The binder covered a largely helical surface of a bacterial SiaC family regulatory phosphoprotein domain-containing protein. One target helix offered a serine and a mixture of basic and hydrophobic side chains, another ran from an acidic patch into a strip of leucines and isoleucine, and a nearby loop added a phenylalanine.

Target sequence: MYPDKLHIEPTKRTPWIMLEHGRIFIMGRSIIDNPSIFYESIHKWITEYIKDRQGKTRIELGFDFINSGSTKWLYILLRELSGLDNLSHHTAVTWYYEEGDEDMSDLGHIIKSLMECSFRIVKVDYMNDDLYKSILSRPL

Starting minibinder, 82 residues: LMKVPPILNEKEFKRYAKKSRAKRLKVYQQEAAAFLEEMKHPPGSKEAKAADKRINELGKKLDDLEREFRAIENGYKASLDQ

A model of the two together, with the target as the first chain:
Amino acid sequence: MYPDKLHIEPTKRTPWIMLEHGRIFIMGRSIIDNPSIFYESIHKWITEYIKDRQGKTRIELGFDFINSGSTKWLYILLRELSGLDNLSHHTAVTWYYEEGDEDMSDLGHIIKSLMECSFRIVKVDYMNDDLYKSILSRPL
Amino acid sequence: LMKVPPILNEKEFKRYAKKSRAKRLKVYQQEAAAFLEEMKHPPGSKEAKAADKRINELGKKLDDLEREFRAIENGYKASLDQ
């Protein structure tokens, strides 16, 4: 069974979410006191997705700020997504960070060291809506 | 912490920022290691619960370090132009 596309509009405290076949997109801010409420539905979607996925999954990630509770969820989600990379599909992660944001650069490298899939770290001039829209407009 | 964060000159801020980043990086690394430790054990086990508690403690420490850094950074930037 393939899960329906999941789209969550961003807020000042929650990221922009687009989950669809072949693309996992999480961008913006994650400043959530009780992140399990927000991330549990995303985790459920991913759990169903990985049962039947084939081909390539592009994972696009980036934050201008993320709190520790949200980072813990990010570890959980990414571990689930990378677990089957050697079978009938490929997982490719891109981590975007803003020029001068040393914390997001450091976090990206730490997460990369935990993953067993393709993982590239990309510096951008600005983490903003124009960037996010350009990433989402790319063909799968 | 102290009442009002100090206003630093450029050399003081660069030195502080380097030290603060090094502290935060160390905590990120410890948190990631605790996450890997949790994953070695069955969910709900004593070992997994202990690792989860450590992840949460390190997360609080990281949040505090980031709040402190942002307060000092904001004061420095304001002293330059605003």

In the starting design, the binder's first helix placed R21 and R24 against the target's acidic E102, D103 and D106, then continued across target L107, I110 and L114 and onto Y75, I76 and R79. Its second helix lay beside target F65, S68, K72 and D103. All structures here were computed, so every effect on binding is a prediction rather than a measurement.

## Variant 1: E66N

Binder E66, on the second helix, held its negative charge close to that of target D103. Replacing it with asparagine was predicted to improve binding, and the variant became the running best. N66 only grazed D103, so the gain probably came from relieving repulsion between the carboxylates.

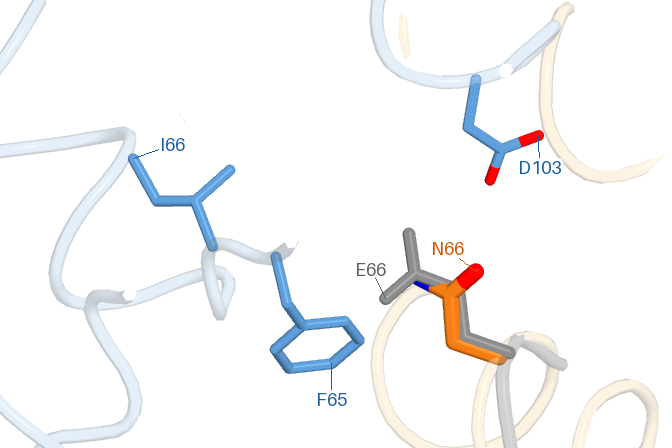
E66N with target F65, I66 and D103, showing the old side chain in gray, the new one in orange and target residues in blue. These views use one predicted model apiece and draw its polar contacts as dashes; the description keeps to bonds found in a majority of the models.

## Variant 2: Q29M

Methionine took the place of binder Q29, a first-helix residue resting against target I110. The modelled interaction got much weaker, and glutamine stayed. The variant could not be placed reliably on the target, leaving no contacts to explain why a hydrophobic side chain fared so poorly beside an isoleucine.

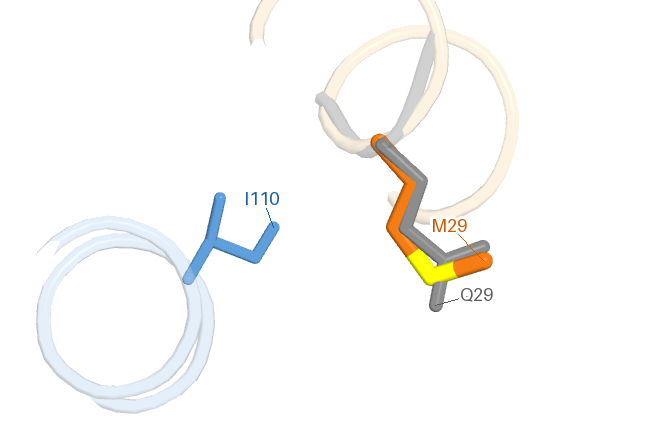
Q29M superimposed on the earlier design's pose, beside target I110.

## Variant 3: N66F

Binder N66, in only glancing contact with target D103, was changed to phenylalanine. This strengthened the modelled interaction, and F66 was carried forward. The ring lay against D103, suggesting that a larger neutral side chain could cover surface that asparagine left open without bringing back the repulsion of glutamate.

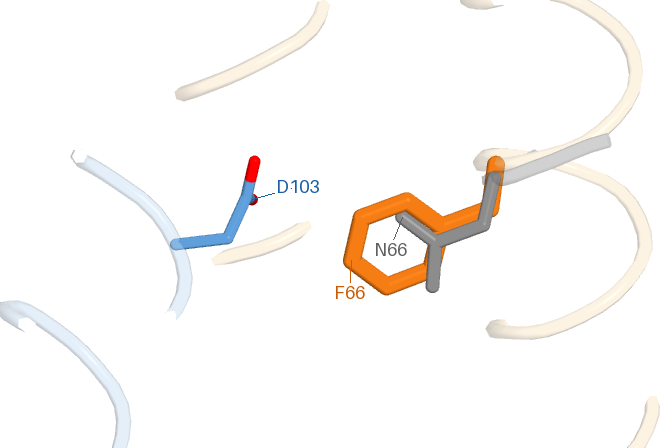
N66F next to target D103.

## Variant 4: Y28I

On the binder's first helix, Y28 spanned target L107 and I110 before its replacement by isoleucine. The change was predicted to impair binding and was dropped. I28 still met I110 but no longer reached L107. Hydrophobic character alone was apparently insufficient where the longer aromatic side chain had bridged neighboring turns of the target helix.

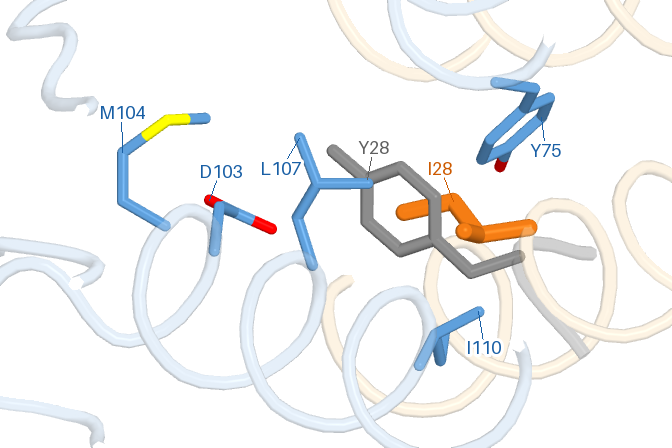
Y28I among target Y75, D103, M104, L107 and I110.

## Variant 5: A32L

Leucine replaced binder A32, whose methyl group projected from the first helix toward target L114 and touched it. Predicted binding stayed about the same, so alanine remained. L32 contacted target Y75 and I110 as well as L114, and binder E38 gained a salt bridge to target K72. However, binder L36 left L114 and binder N56 lost a hydrogen bond to K72, which may have cancelled the gains.

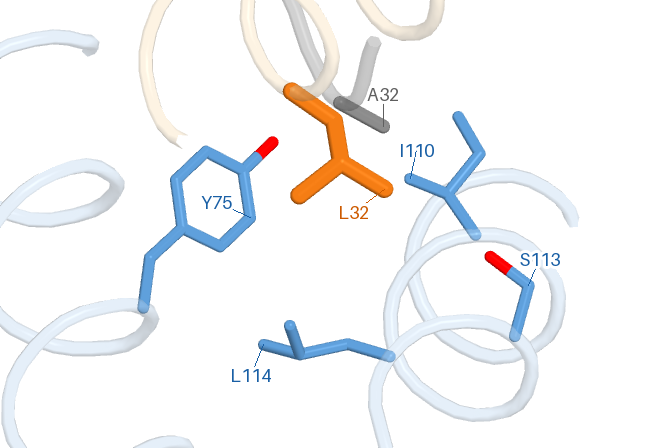
A32L with target Y75, I110, S113 and L114.

## Variant 6: R24Y

Binder R24, which formed a salt bridge from the first helix to target D103, was exchanged for tyrosine. A large impairment of binding was predicted, and the running best kept its arginine. No dependable bound arrangement emerged for the variant. A rigid, bulky ring may have fitted poorly beside D103, but there were no contacts to confirm that.

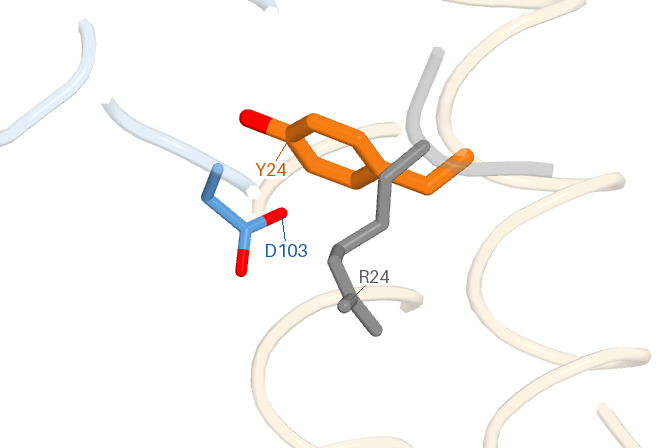
R24Y overlaid on the earlier design's pose, with target D103.

## Variant 7: K19A

Alanine was substituted for binder K19, a first-helix residue with no consistent target contact. The modelled interaction was essentially unchanged, and the replacement was not kept. A19 also stayed clear of the target, as would be expected of a position outside the interface.

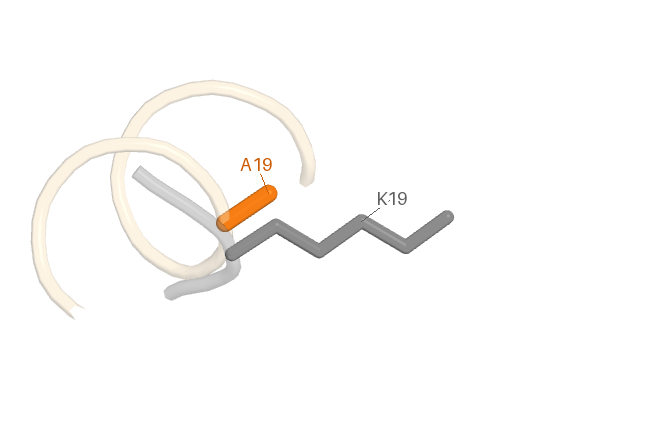
K19A, with no target residue near enough to draw.

## Variant 8: R70K

Binder R70 leaned from the second helix against F65 in the target's loop. Exchanging it for lysine made little difference to predicted binding, and R70 was retained. K70 had no lasting contact with the target, while binder Y28 gained packing and a hydrogen bond with target D103. Either the arginine's contact contributed little or the new Y28 interactions made up for it.

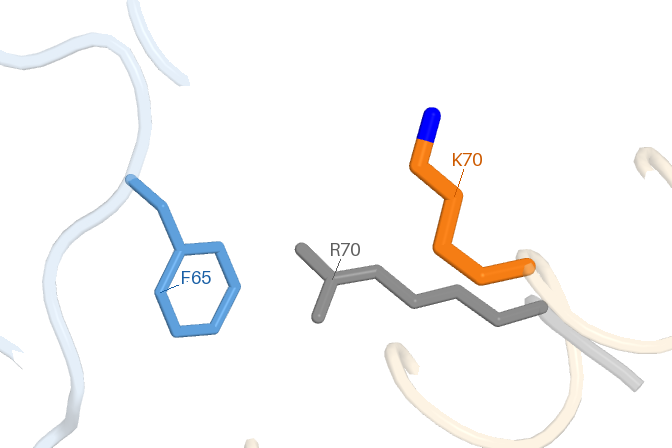
R70K beside target F65.

## Variant 9: I55F

Phenylalanine replaced binder I55, which sat on the second helix against target K72. The modelled interaction got much stronger, and this variant, carrying both F55 and F66, became the running best.

F55 touched target S68 and Y75 in addition to K72. Its broad ring probably filled the space between the lysine's hydrocarbon stem and the tyrosine better than isoleucine had. Neighboring contacts shifted too and may have contributed: binder E31 gained a hydrogen bond to S68, while binder F35 packed against K72 and binder E38 formed a salt bridge with it. Hydrogen bonds from binder N56 to K72 and from binder D63 to S68 were lost.

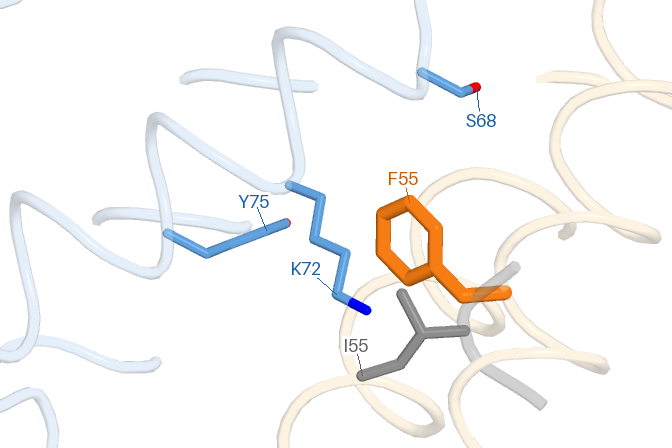
I55F with target S68, K72 and Y75.

## Variant 10: D64A

Binder D64, on the second helix and without a regular partner on the target, was changed to alanine. Binding was predicted to be much as before, so the running best stood. A64 found no partner either, suggesting that charge at this position mattered little to the interface.

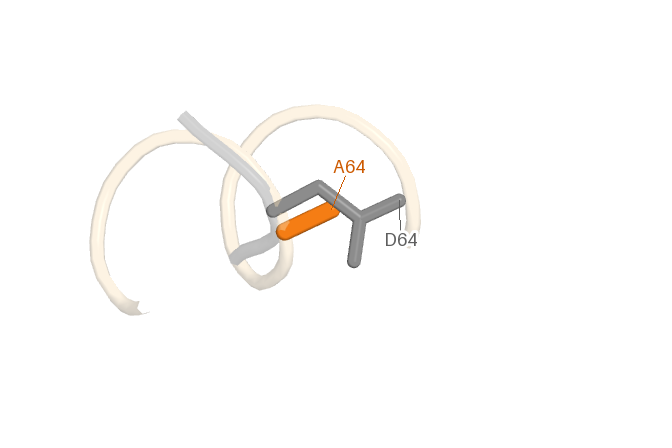
D64A, with no target residue within drawing range.

## Variant 11: R24N

Asparagine was placed at binder position 24, where arginine had made the salt bridge to target D103. The modelled interaction held about level, and the replacement was not carried forward. N24 lay against D103 and hydrogen-bonded to it, and binder Y28 also came into contact with D103. A positive charge thus seemed dispensable if a polar partner remained, and tyrosine's poor result more likely reflected its size or shape.

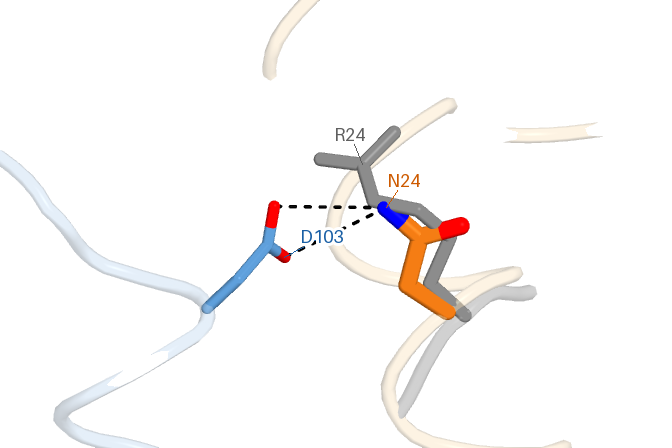
R24N alongside target D103.

## Variant 12: L62Y

Binder L62, a second-helix residue that just brushed target S68, became tyrosine. No clear change in binding was predicted, and leucine stayed. Y62 packed against target D103 and donated a hydrogen bond to it. Binder Y28 also gained contact with D103, but binder F66 lost it, so the tyrosine seemed to take over surface that was already covered.

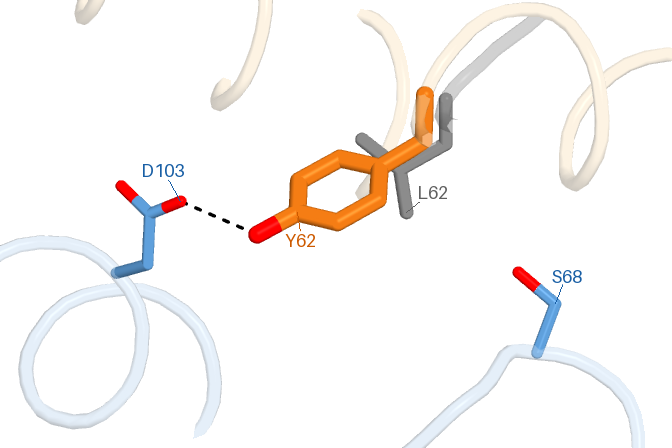
L62Y with target S68 and D103.

## Variant 13: G59R

Arginine replaced binder G59, at a point where the second helix lightly touched target S68. The modelled interaction became far weaker, and glycine was kept. R59 pressed against target S68 and G69. Binder D63 regained its hydrogen bond to S68, but binder E31 and F55 both lost their contacts with that serine. The likely cause was crowding, with a long side chain wedged where the two backbones approached closely.

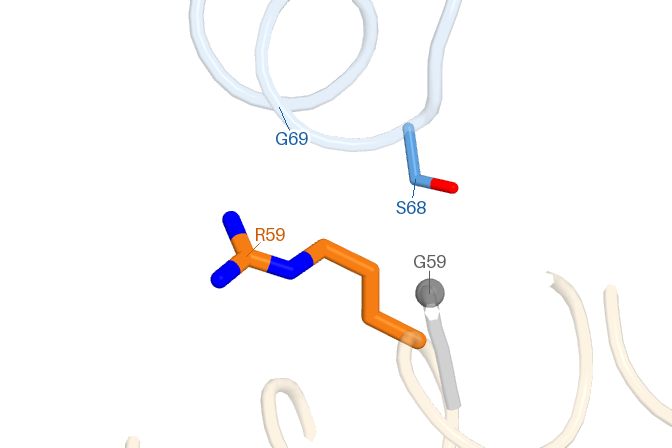
G59R next to target S68 and G69.

## Variant 14: M39I

Binder M39, lying against target R79 from the first helix, was changed to isoleucine. This left predicted binding about where it was, and the running best did not change. I39 preserved the contact with R79, although binder F35 lost its own. Either hydrophobic side chain appeared able to rest along the arginine.

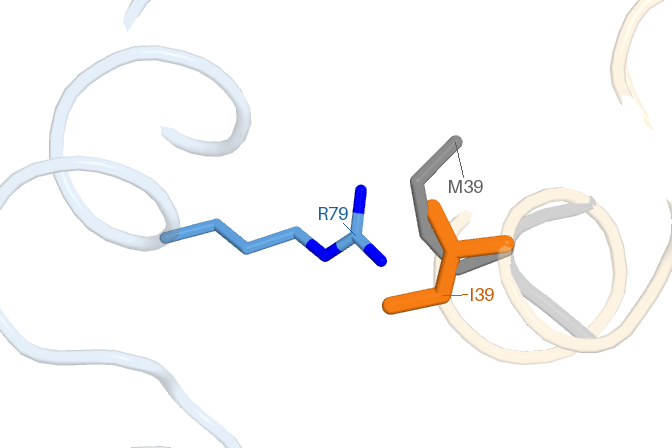
M39I beside target R79.

## Variant 15: F66Y

In the running best, binder F66 touched target F65 and D103. Replacing it with tyrosine gave a modelled interaction of similar strength, so phenylalanine remained. Y66 kept those contacts and added a hydrogen bond to D103. The ring probably supplied the benefit in both cases, since a hydrogen bond to an aspartate often only substitutes for one made with water.

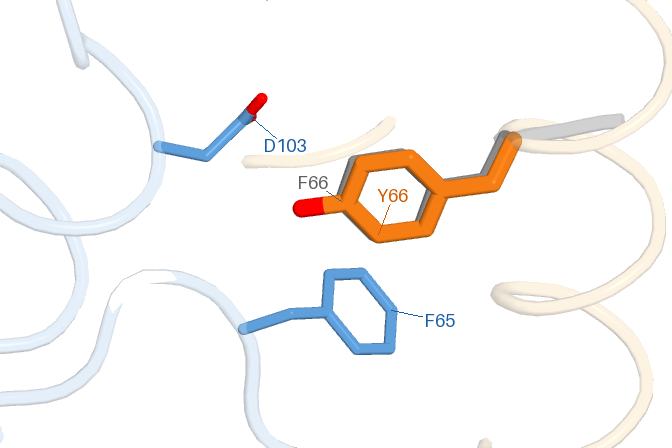
F66Y with target F65 and D103.

## Variant 16: F35I

Isoleucine took the place of binder F35, which reached from the first helix across target K72, Y75, I76 and R79. Predicted binding hardly moved, and F35 was retained. I35 met only K72 and Y75, binder F55 lost contact with Y75, and binder Y28 gained contact with target D103. The contacts did not readily explain why the reduced packing was tolerated.

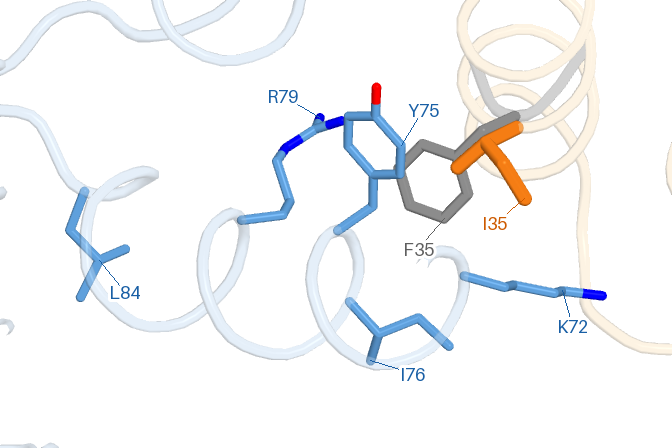
F35I among target K72, Y75, I76, R79 and L84.

## Variant 17: L36E

Binder L36, a first-helix neighbor of target L114, was exchanged for glutamate. The modelled interaction was neither clearly stronger nor weaker, and leucine stayed. E36 still rested against L114, perhaps using its methylene groups while its charge faced the solvent.

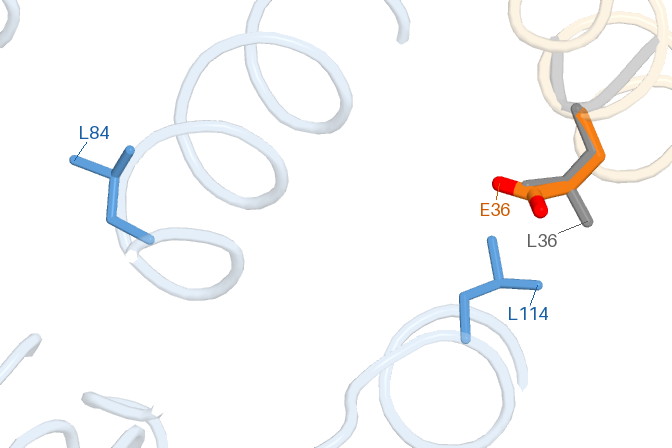
L36E with target L84 and L114.

## Variant 18: L36Q

Glutamine was tried in place of the same binder leucine, which contacted target L114. The predicted effect on binding was negligible, and the variant was not adopted. Q36 also maintained that contact. Similar results for hydrophobic, acidic and neutral polar side chains suggested a partly exposed position at the rim of the interface.

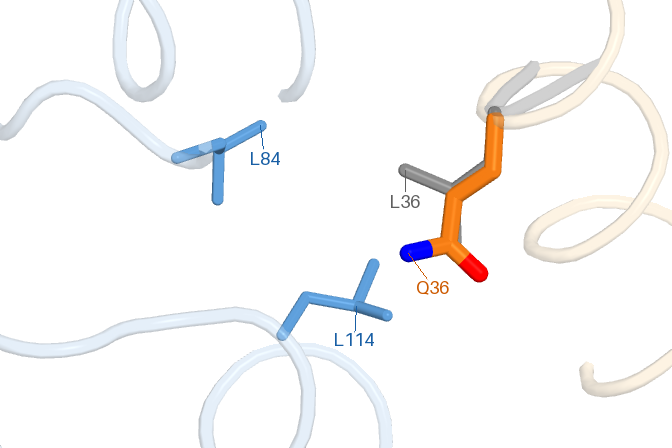
L36Q beside target L84 and L114.

## Variant 19: F55D

Aspartate replaced binder F55, whose ring lay against target S68, K72 and Y75. The change was predicted to impair binding severely, and phenylalanine was kept. D55 touched K72 and formed a salt bridge with it, but gave up the packing against S68 and Y75. Binder E31 lost its hydrogen bond to S68, while others formed from binder N56 to K72, from the binder's G59 backbone to S68, and from binder D63 to the S68 backbone. These polar interactions apparently could not repay the loss of aromatic packing.

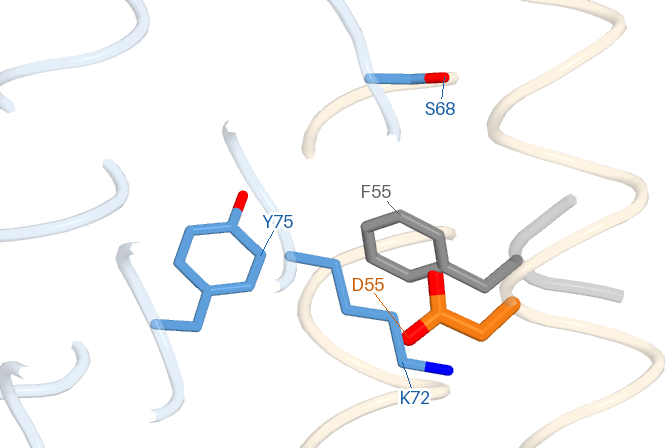
F55D with target S68, K72 and Y75.

## The final design and what the predictions favored

The best design overall was variant 9, which differed from the start by I55F+E66F and had a much stronger modelled interaction. Its interface was predicted with confidence.

Final sequence: LMKVPPILNEKEFKRYAKKSRAKRLKVYQQEAAAFLEEMKHPPGSKEAKAADKRFNELGKKLDDLFREFRAIENGYKASLDQ

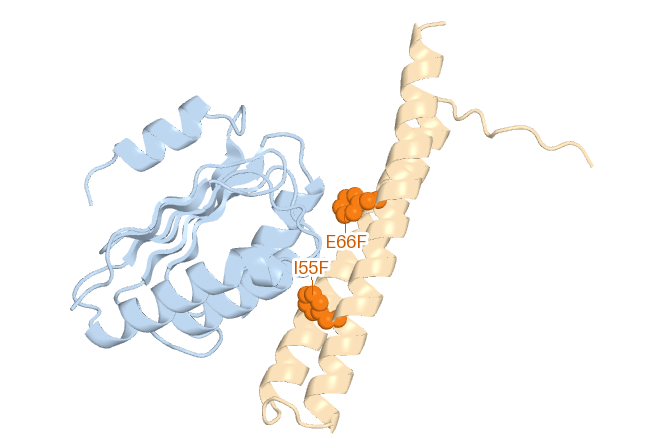
The whole final complex, with the target in pale blue, the binder in pale orange and the side chains of I55F+E66F as orange spheres.

The predictions favored aromatic rings at two places on the binder's second helix. Position 55 did best with phenylalanine against target S68, K72 and Y75, and position 66 with phenylalanine or tyrosine against target F65 and D103. On the first helix, they favored keeping Y28 across target L107 and I110, Q29 beside I110, and arginine or asparagine at position 24 as a partner for target D103. The final model also had salt bridges from binder R21 to target E102 and D106 and from binder E38 and D52 to target K72, though no variant replaced those binder residues.

Binder positions 19, 32, 35, 36, 39, 62, 64 and 70 tolerated the replacements tried without clear benefit, and an added hydrogen bond or salt bridge was no guarantee of a predicted gain. The models argued against an acidic side chain at 55 or 66, isoleucine at 28, tyrosine at 24 and methionine at 29. They also favored leaving glycine at 59, where there seemed to be little room for a bulky side chain beside target S68.